# Mutational analysis of a nanobody against an Hpt domain-containing protein

The target was an Hpt domain-containing protein with the sequence: MRNEQNSKIIDYSSALERVGGDESFLKELIDLYIEDFGEKFVQLQKAVEQENLDQVKEIGHSLKGSSGNLSLPSLQEASYQMEMAGKEKNIEKAKKALTLLDQEFRQLNEFLLKNN

The starting nanobody had the sequence: QVQLQESGGGLVQAGGSLRLSCAASGRTSSLFEMGWFRQAPGKEREFVAAVYLKVGFPYNADSVKGRFTISRDNAKNTVSLQMNSLKPEDTAVYYCAARPRGLSYFGGFDYWGQGTQVTVSS

The predicted pose of the binder on its target:
Amino acid sequence: MRNEQNSKIIDYSSALERVGGDESFLKELIDLYIEDFGEKFVQLQKAVEQENLDQVKEIGHSLKGSSGNLSLPSLQEASYQMEMAGKEKNIEKAKKALTLLDQEFRQLNEFLLKNN
Amino acid sequence: QVQLQESGGGLVQAGGSLRLSCAASGRTSSLFEMGWFRQAPGKEREFVAAVYLKVGFPYNADSVKGRFTISRDNAKNTVSLQMNSLKPEDTAVYYCAARPRGLSYFGGFDYWGQGTQVTVSS
Repeated sequence: MRNEQNSKIIDYSSALERVGGDESFLKELIDLYIEDFGEKFVQLQKAVEQENLDQVKEIGHSLKGSSGNLSLPSLQEASYQMEMAGKEKNIEKAKKALTLLDQEFRQLNEFLLKNN
Repeated sequence: QVQLQESGGGLVQAGGSLRLSCAASGRTSSLFEMGWFRQAPGKEREFVAAVYLKVGFPYNADSVKGRFTISRDNAKNTVSLQMNSLKPEDTAVYYCAARPRGLSYFGGFDYWGQGTQVTVSS
């Protein structure tokens, strides 16, 4: 995988800088993010199914913040699209954002497996 | 320390199915993720599928997407790999693997089973 694609998944140097170079702590934060994402993704699936666009906005906003804090640009952008879908009361945009979030999270997992 | 024991391997014809199982014992409460890797003769070990144990979020290698499904049973500390539409290319030793939260290096699993042979005949 090219370095350009990897930096869109995670800006690793920025993420490591944010934790003062403590790679062990960064790995712990990434694991916490993974757990939080999994729980919120289930909540988003339910919110989209129920057309609860206020919840779509709130969860999208939360994931945008946590993705940004770990320098995850693609997940941050996908989360922003979900937040905007909720703000705009646009259920079709929310369905597309849900697919994008799933795709970008799987790419993060693949990146983490390759970078021993 | 964690011990992993695979079961369910064997010989099957192309197009057939197998279900692998992996039981974890020992200090299993620390485990964050479990998965399956495979190694064919003369090839490097490759990722097959994994699941985050608490949330149940699974993911697969592209080569097995749509054919293999990983699932977990936290009450029994087991993960299973349902393998459908098997091809001769799936012939390999399949290893169960597990990792704790925050203590492993990126992309690494700390605990490994002994492996179980899967052979898919044409």

All structures and effects on binding were inferred from computed models of the complex, and none was measured.

## The binding loops and the helical face of the target

As a result of the binder mutations R99S, G102D and Y105N, predicted affinity fell sharply below that of the parent sequence, meaning the best design at the time. Arg99 had formed a salt bridge with target Asp31, which also accepted a hydrogen bond from the Gly102 backbone, while Tyr105 had only grazed the target. The variant could not be placed reliably, plausibly because it removed a positive charge and added a negative one near Asp31.

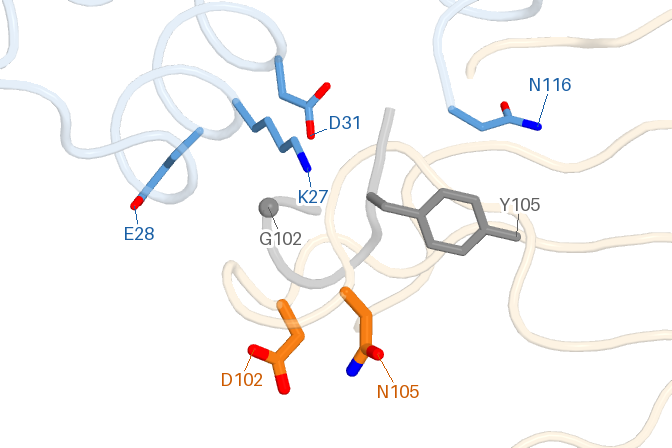
Y105N and G102D are overlaid on the parent pose, with old side chains gray, new ones orange, and target Lys27, Glu28, Asp31 and Asn116 blue. Here and below, any dashes link polar atoms that lie close in one sampled model; the text counts only contacts that most of the models share.

One would expect the F32N/K54R variant to bind far more weakly than the parent sequence. Binder Phe32 had rested against target Asp31 and Ile34, and Lys54 had paired with target Glu35, but no convincing complex formed after mutation. Since arginine retains the charge, the loss of aromatic packing was one possible cause, although the mutations were not separated.

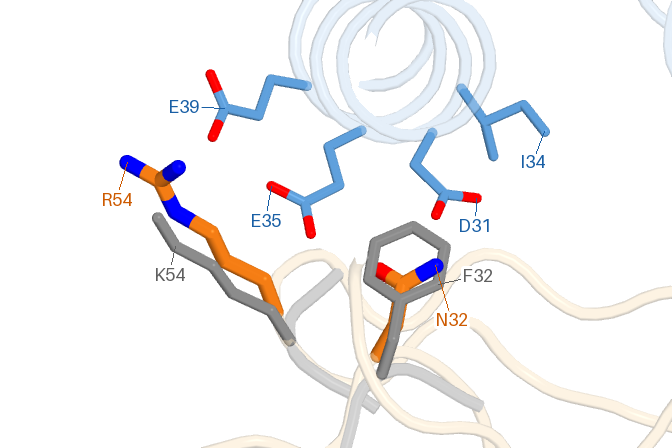
F32N and K54R are shown with target Asp31, Ile34, Glu35 and Glu39.

In terms of predicted binding, Y59I with R99H made the nanobody much inferior to the parent sequence. Tyr59 had lain against target Asn109 and Leu113, and Arg99 had bridged to target Asp31. The variant's position was uncertain, perhaps because isoleucine has less reach than tyrosine and a mostly neutral histidine is a poor partner for aspartate.

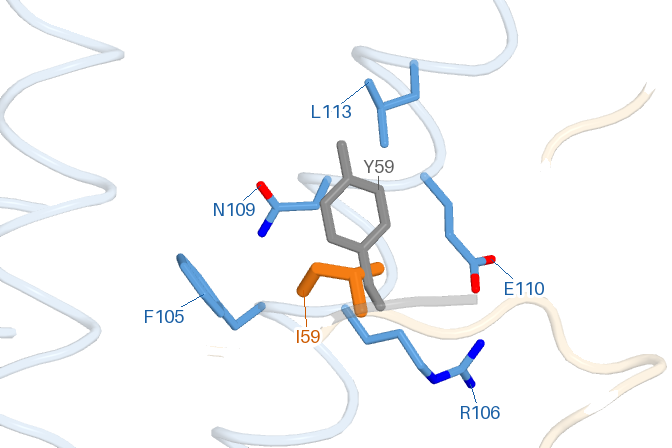
Y59I is shown among target Arg106, Asn109, Glu110 and Leu113.

The F57W/Y105E mutant looked like a step backward in the models. Binder Phe57 had fitted against target Phe41, Phe105 and Arg106, whereas binder Tyr105 had merely brushed target Lys27 and Asn116. The bulkier indole may have suited that aromatic site poorly, but there was no dependable pose to confirm this.

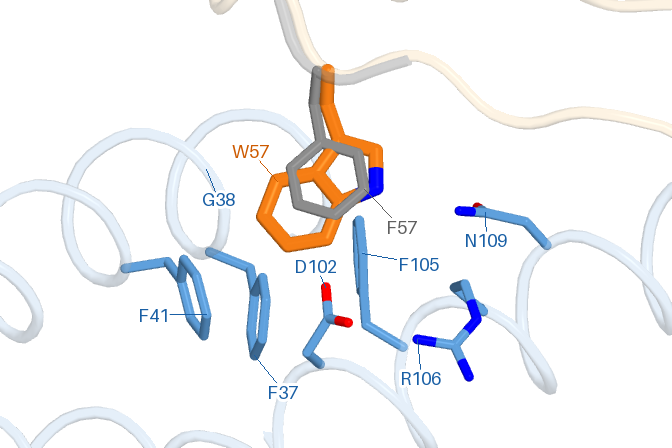
F57W is shown with target Phe37, Phe41, Phe105 and Arg106.

With F106D and G107W, predicted affinity held about level, and the parent sequence was retained. Binder Phe106 had contacted target Tyr12, Lys27, Ile30 and Leu112, whereas Asp106 reached only Asn116. However, Trp107, replacing a glycine that made little contact, settled against target Lys27, Ile30, Leu112 and Asn116. The new ring apparently compensated for the lost one, suggesting that this largely hydrophobic patch could be covered from either position.

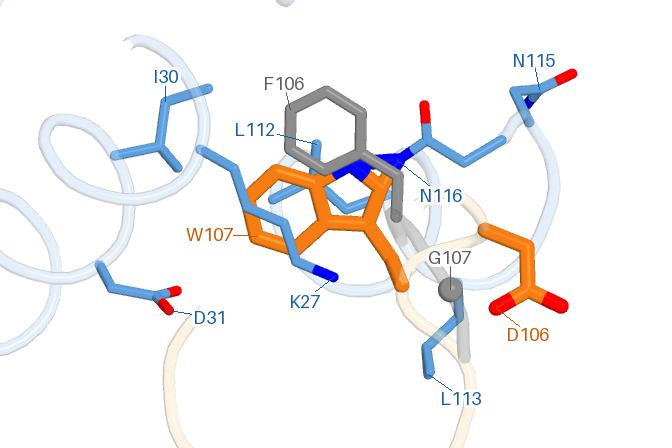
F106D and G107W are shown with target Lys27, Ile30, Leu112 and Asn116.

The F32W/Y52V variant was expected to bind much more weakly than the parent sequence. Phe32 and Tyr52 had both leaned on target Ile34, and Tyr52 had also hydrogen bonded to target Asn109. Enlarging one side chain while shrinking the other may have spoiled their joint fit, as no reliable binding mode emerged.

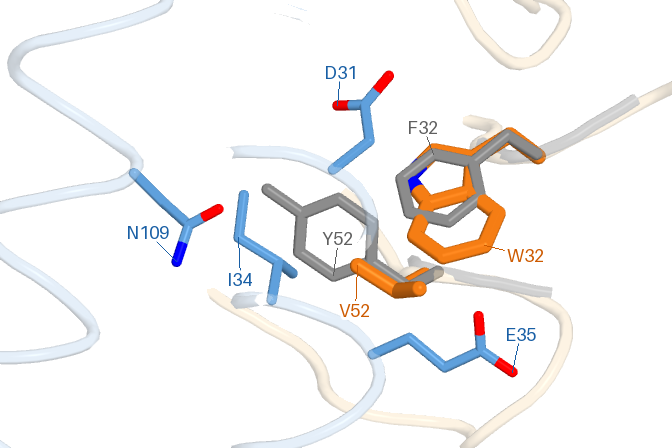
F32W and Y52V are shown near target Asp31, Ile34 and Asn109.

For binding to the target, F106Y with G108I was predicted to be inferior to the parent sequence. The first mutation added a hydroxyl to the ring lying on target Ile30 and Leu112, and the second put a branched residue in place of a flexible glycine near target Asn116. Either could have disturbed CDR3, but the model was too uncertain to show how.

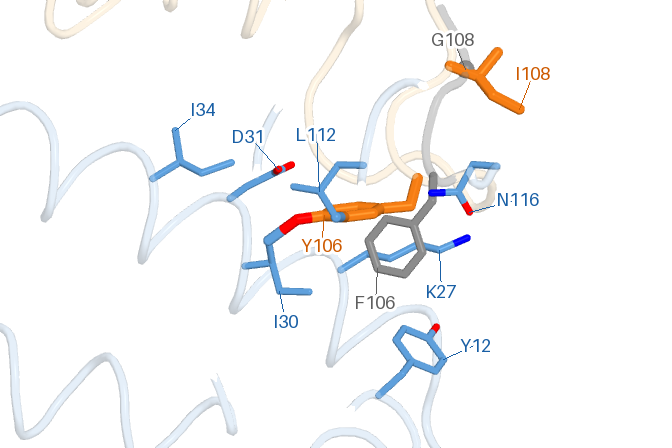
F106Y and G108I are shown with target Tyr12, Ile30, Leu112 and Asn116.

In the predictions, the Y52S/F106M mutant looked like a large step backward. It removed one aromatic ring from target Ile34 and Asn109 and another from the patch around target Tyr12 and Ile30, and it had no well-defined placement. Serine and methionine perhaps offered too little packing surface across the two sites.

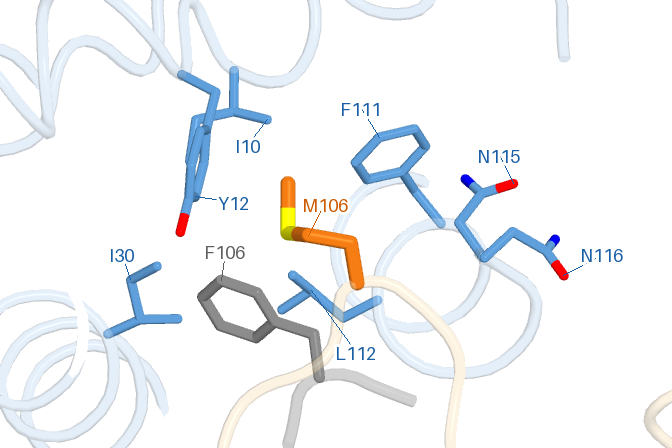
F106M is shown with target Tyr12, Ile30, Phe111 and Leu112.

## The surface around target Ile34 and Gly38

As a result of Y52M and V55G, computed affinity dropped steeply. Tyr52 had engaged target Ile34 and Asn109, and Val55 had covered target Glu35 and Gly38. No trustworthy contacts could be assigned to their replacements. Glycine may have loosened CDR2, although its effect could not be distinguished from that of methionine.

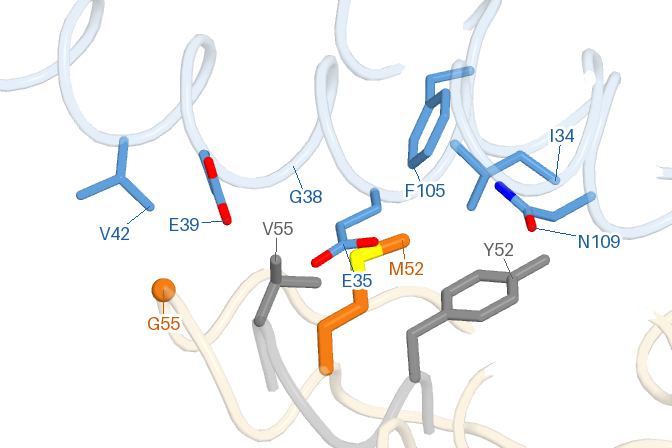
Y52M and V55G are shown with target Ile34, Glu35, Gly38 and Asn109.

One would expect the F32Y/K54R variant to bind more weakly than the parent sequence. It preserved both the ring that had met target Asp31 and Ile34 and the charge that had met Glu35, yet its pose was unresolved. The contacts did not explain this result. K54R had now appeared in two unfavorable variants, but never alone.

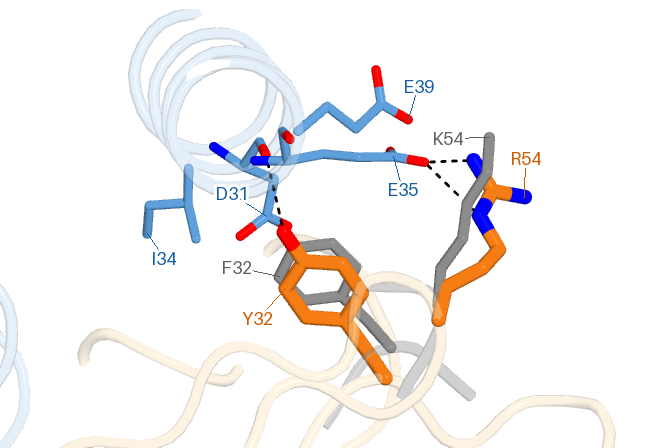
F32Y and K54R are shown beside target Asp31, Ile34, Glu35 and Glu39.

In terms of modelled binding, Y52L with P58Y left the nanobody on par with the parent sequence, and the pair was not kept. Leu52 gave up the hydrogen bond to target Asn109 but lay against target Ile34 and Phe105. Tyr58 maintained proline's backbone hydrogen bond to target Arg106, and binder Tyr59 gained contact with target Glu110. The tyrosine hydroxyl at position 52 therefore seemed dispensable.

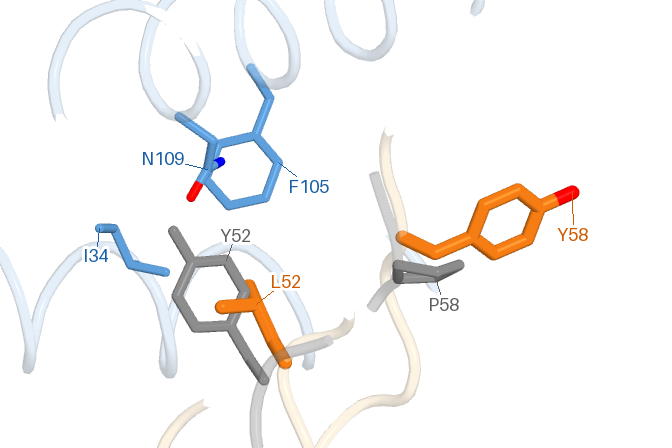
Y52L and P58Y are shown with target Ile34, Phe105 and Asn109.

The V55S/L103Q mutant looked like an improvement in predicted binding and became the parent sequence. Val55 had touched target Glu35 and Gly38, whereas Ser55 touched only Gly38. Binder residue 103 made no persistent contact in either form, and binder Phe106 lost contact with target Leu112. A small polar residue may have suited the acidic surroundings of Gly38, but the contacts alone did not account for the gain.

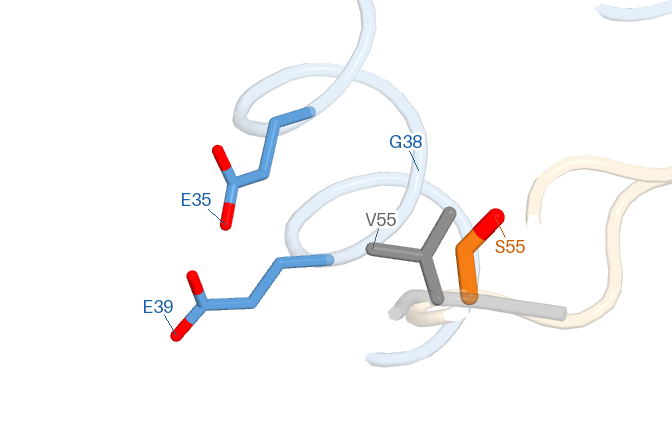
V55S is shown facing target Glu35, Gly38 and Glu39.

## CDR2 and the site around target Phe105

As a result of F57Y and P58S, predicted affinity increased, and both mutations were carried forward. Binder Phe57 had been lying against target Phe37, Phe41 and Phe105. Tyr57 kept the latter two contacts and added hydrogen bonds to the side chain and backbone of target Asp102, while Ser58 lost the backbone bond to target Arg106. Binder Phe32, Ser55 and Tyr59 also gained contacts with target Glu35, Glu39 and Arg106, respectively. Tyrosine plausibly suited this site because its ring served the hydrophobic center and its hydroxyl the polar rim, though Ser58 may have contributed.

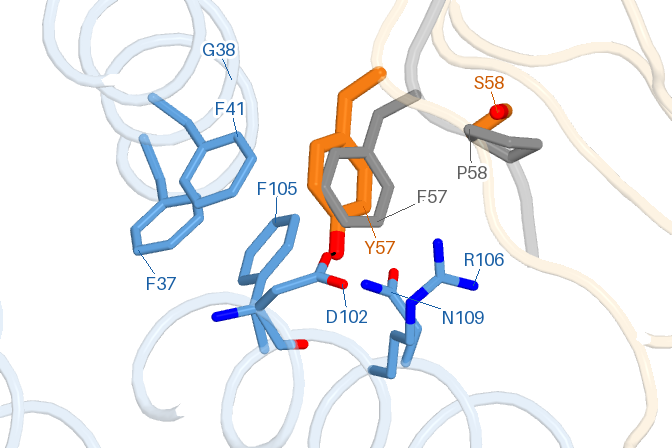
F57Y and P58S are shown with target Phe41, Asp102, Phe105 and Arg106.

The Y52I/Y105N variant was expected to bind more tightly than the parent sequence, which it replaced. Ile52 kept tyrosine's contacts with target Ile34 and Phe105, added Glu35 and released Asn109, which now hydrogen bonded to binder Tyr59. Binder Tyr57 gained packing against target Phe37 and Gly38. Meanwhile, binder Asn105 lost tyrosine's contact with target Lys27, Lys54 lost its salt bridge to target Glu35, and Gly102 lost its bond to target Asp31. A better seating of CDR2 may have outweighed these losses, but neither mutation could be credited alone.

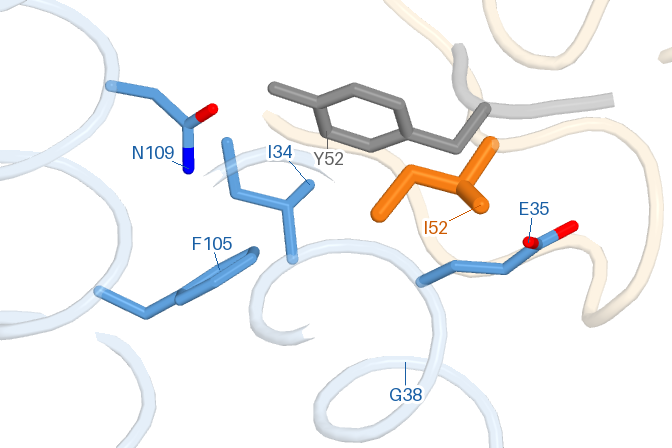
Y52I is shown with target Ile34, Glu35, Phe105 and Asn109.

## CDR3 and the C-terminus of the target

In terms of predicted binding, N105E, G108K and F109M made the nanobody far superior to the parent sequence, and all three were adopted. Binder Phe109 had contacted only target Leu113. Met109 kept that contact and also engaged target Asn116 through packing and a backbone hydrogen bond. Glu105 came just within reach of target Lys27, and Lys108, like the glycine before it, only skimmed Asn116.

Elsewhere, binder Phe37 met Asn116, Tyr57 recovered its bond to the backbone of target Asp102, and Tyr59 reached target Glu110. Ile52 lost packing against target Glu35 and Phe105, as did Lys54 against target Glu39. The flexible methionine may have let the target's terminus settle against the binder, although the new charges could also have helped.

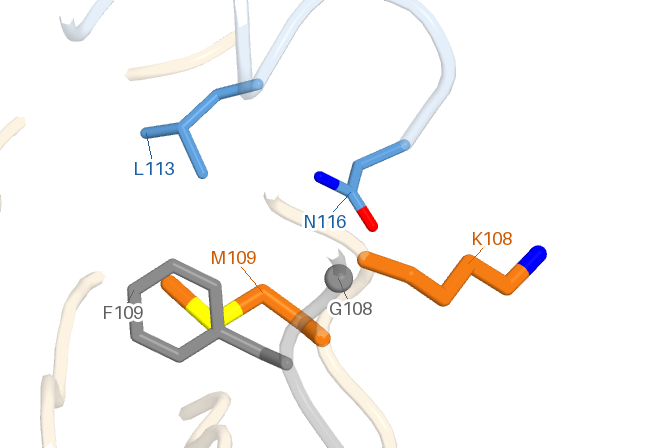
F109M and G108K are shown with target Leu113 and Asn116.

The S55I/E105Y/M109F mutant looked like a major setback in the models and was discarded. Ile55 contacted target Glu35 in place of Gly38 and Glu39, Tyr105 made only glancing contacts, and Phe109 held target Leu113 but lost Asn116. Binder Phe37, Phe47 and Tyr57 lost contact with target Asn116, Glu110 and Phe41, respectively. New backbone hydrogen bonds from Gly102 to target Asp31 and from Gly107 to target Leu112 evidently did not compensate. Added bulk at positions 55 and 109 may have shifted the binder on the helices.

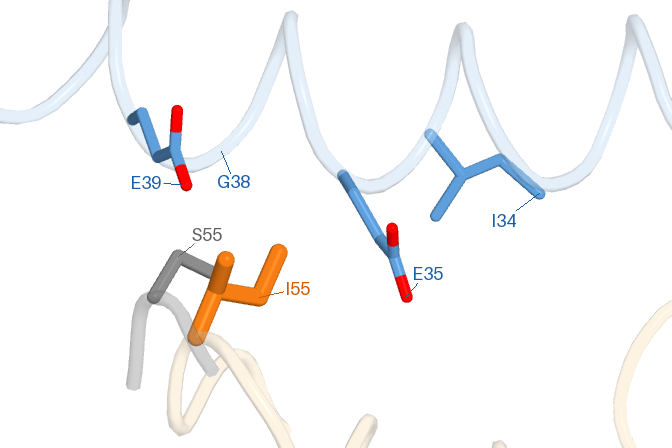
S55I is shown with target Ile34, Glu35, Gly38 and Glu39.

## The interface as a whole

The best design carried Y52I, V55S, F57Y, P58S, L103Q, Y105E, G108K and F109M. Its interface was modelled with confidence, and it was predicted to bind far better than the starting nanobody.

Its sequence was: QVQLQESGGGLVQAGGSLRLSCAASGRTSSLFEMGWFRQAPGKEREFVAAVILKSGYSYNADSVKGRFTISRDNAKNTVSLQMNSLKPEDTAVYYCAARPRGQSEFGKMDYWGQGTQVTVSS

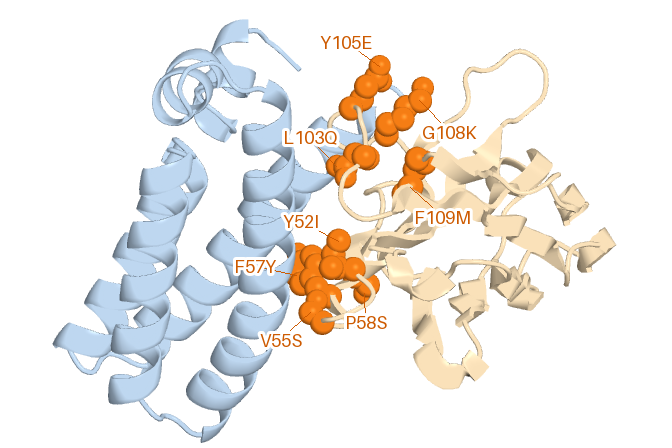
The final complex is shown with the target pale blue, the binder pale orange and the side chains that differ from the start as orange spheres.

The predictions favored a binder that covered the target's hydrophobic patches mainly with aromatic side chains. Binder Phe32 and the aliphatic Ile52 lay on target Ile34, Phe47 and Tyr59 on target Glu110 and Leu113, and Phe106 on the patch containing target Tyr12, Ile30 and Leu112. Tyr57 combined packing against target Phe41 and Phe105 with hydrogen bonds to Asp102. Complementary charges surrounded these contacts, with binder Arg99, Arg101, Lys54 and Asp62 paired to target Asp31, Glu35, Glu39 and Arg106, respectively. The best models also had a small serine at position 55, opposite target Gly38, and a flexible methionine at position 109, beside target Leu113 and Asn116.

The predictions disfavored variants that removed the charge of binder Arg99, replaced Phe32, shortened Tyr59, or placed tryptophan at position 57 or glycine or isoleucine at position 55. Replacing Phe106 was tolerated only when a neighboring tryptophan took over its patch. Because every variant combined mutations, these preferences remained inferences about the individual positions.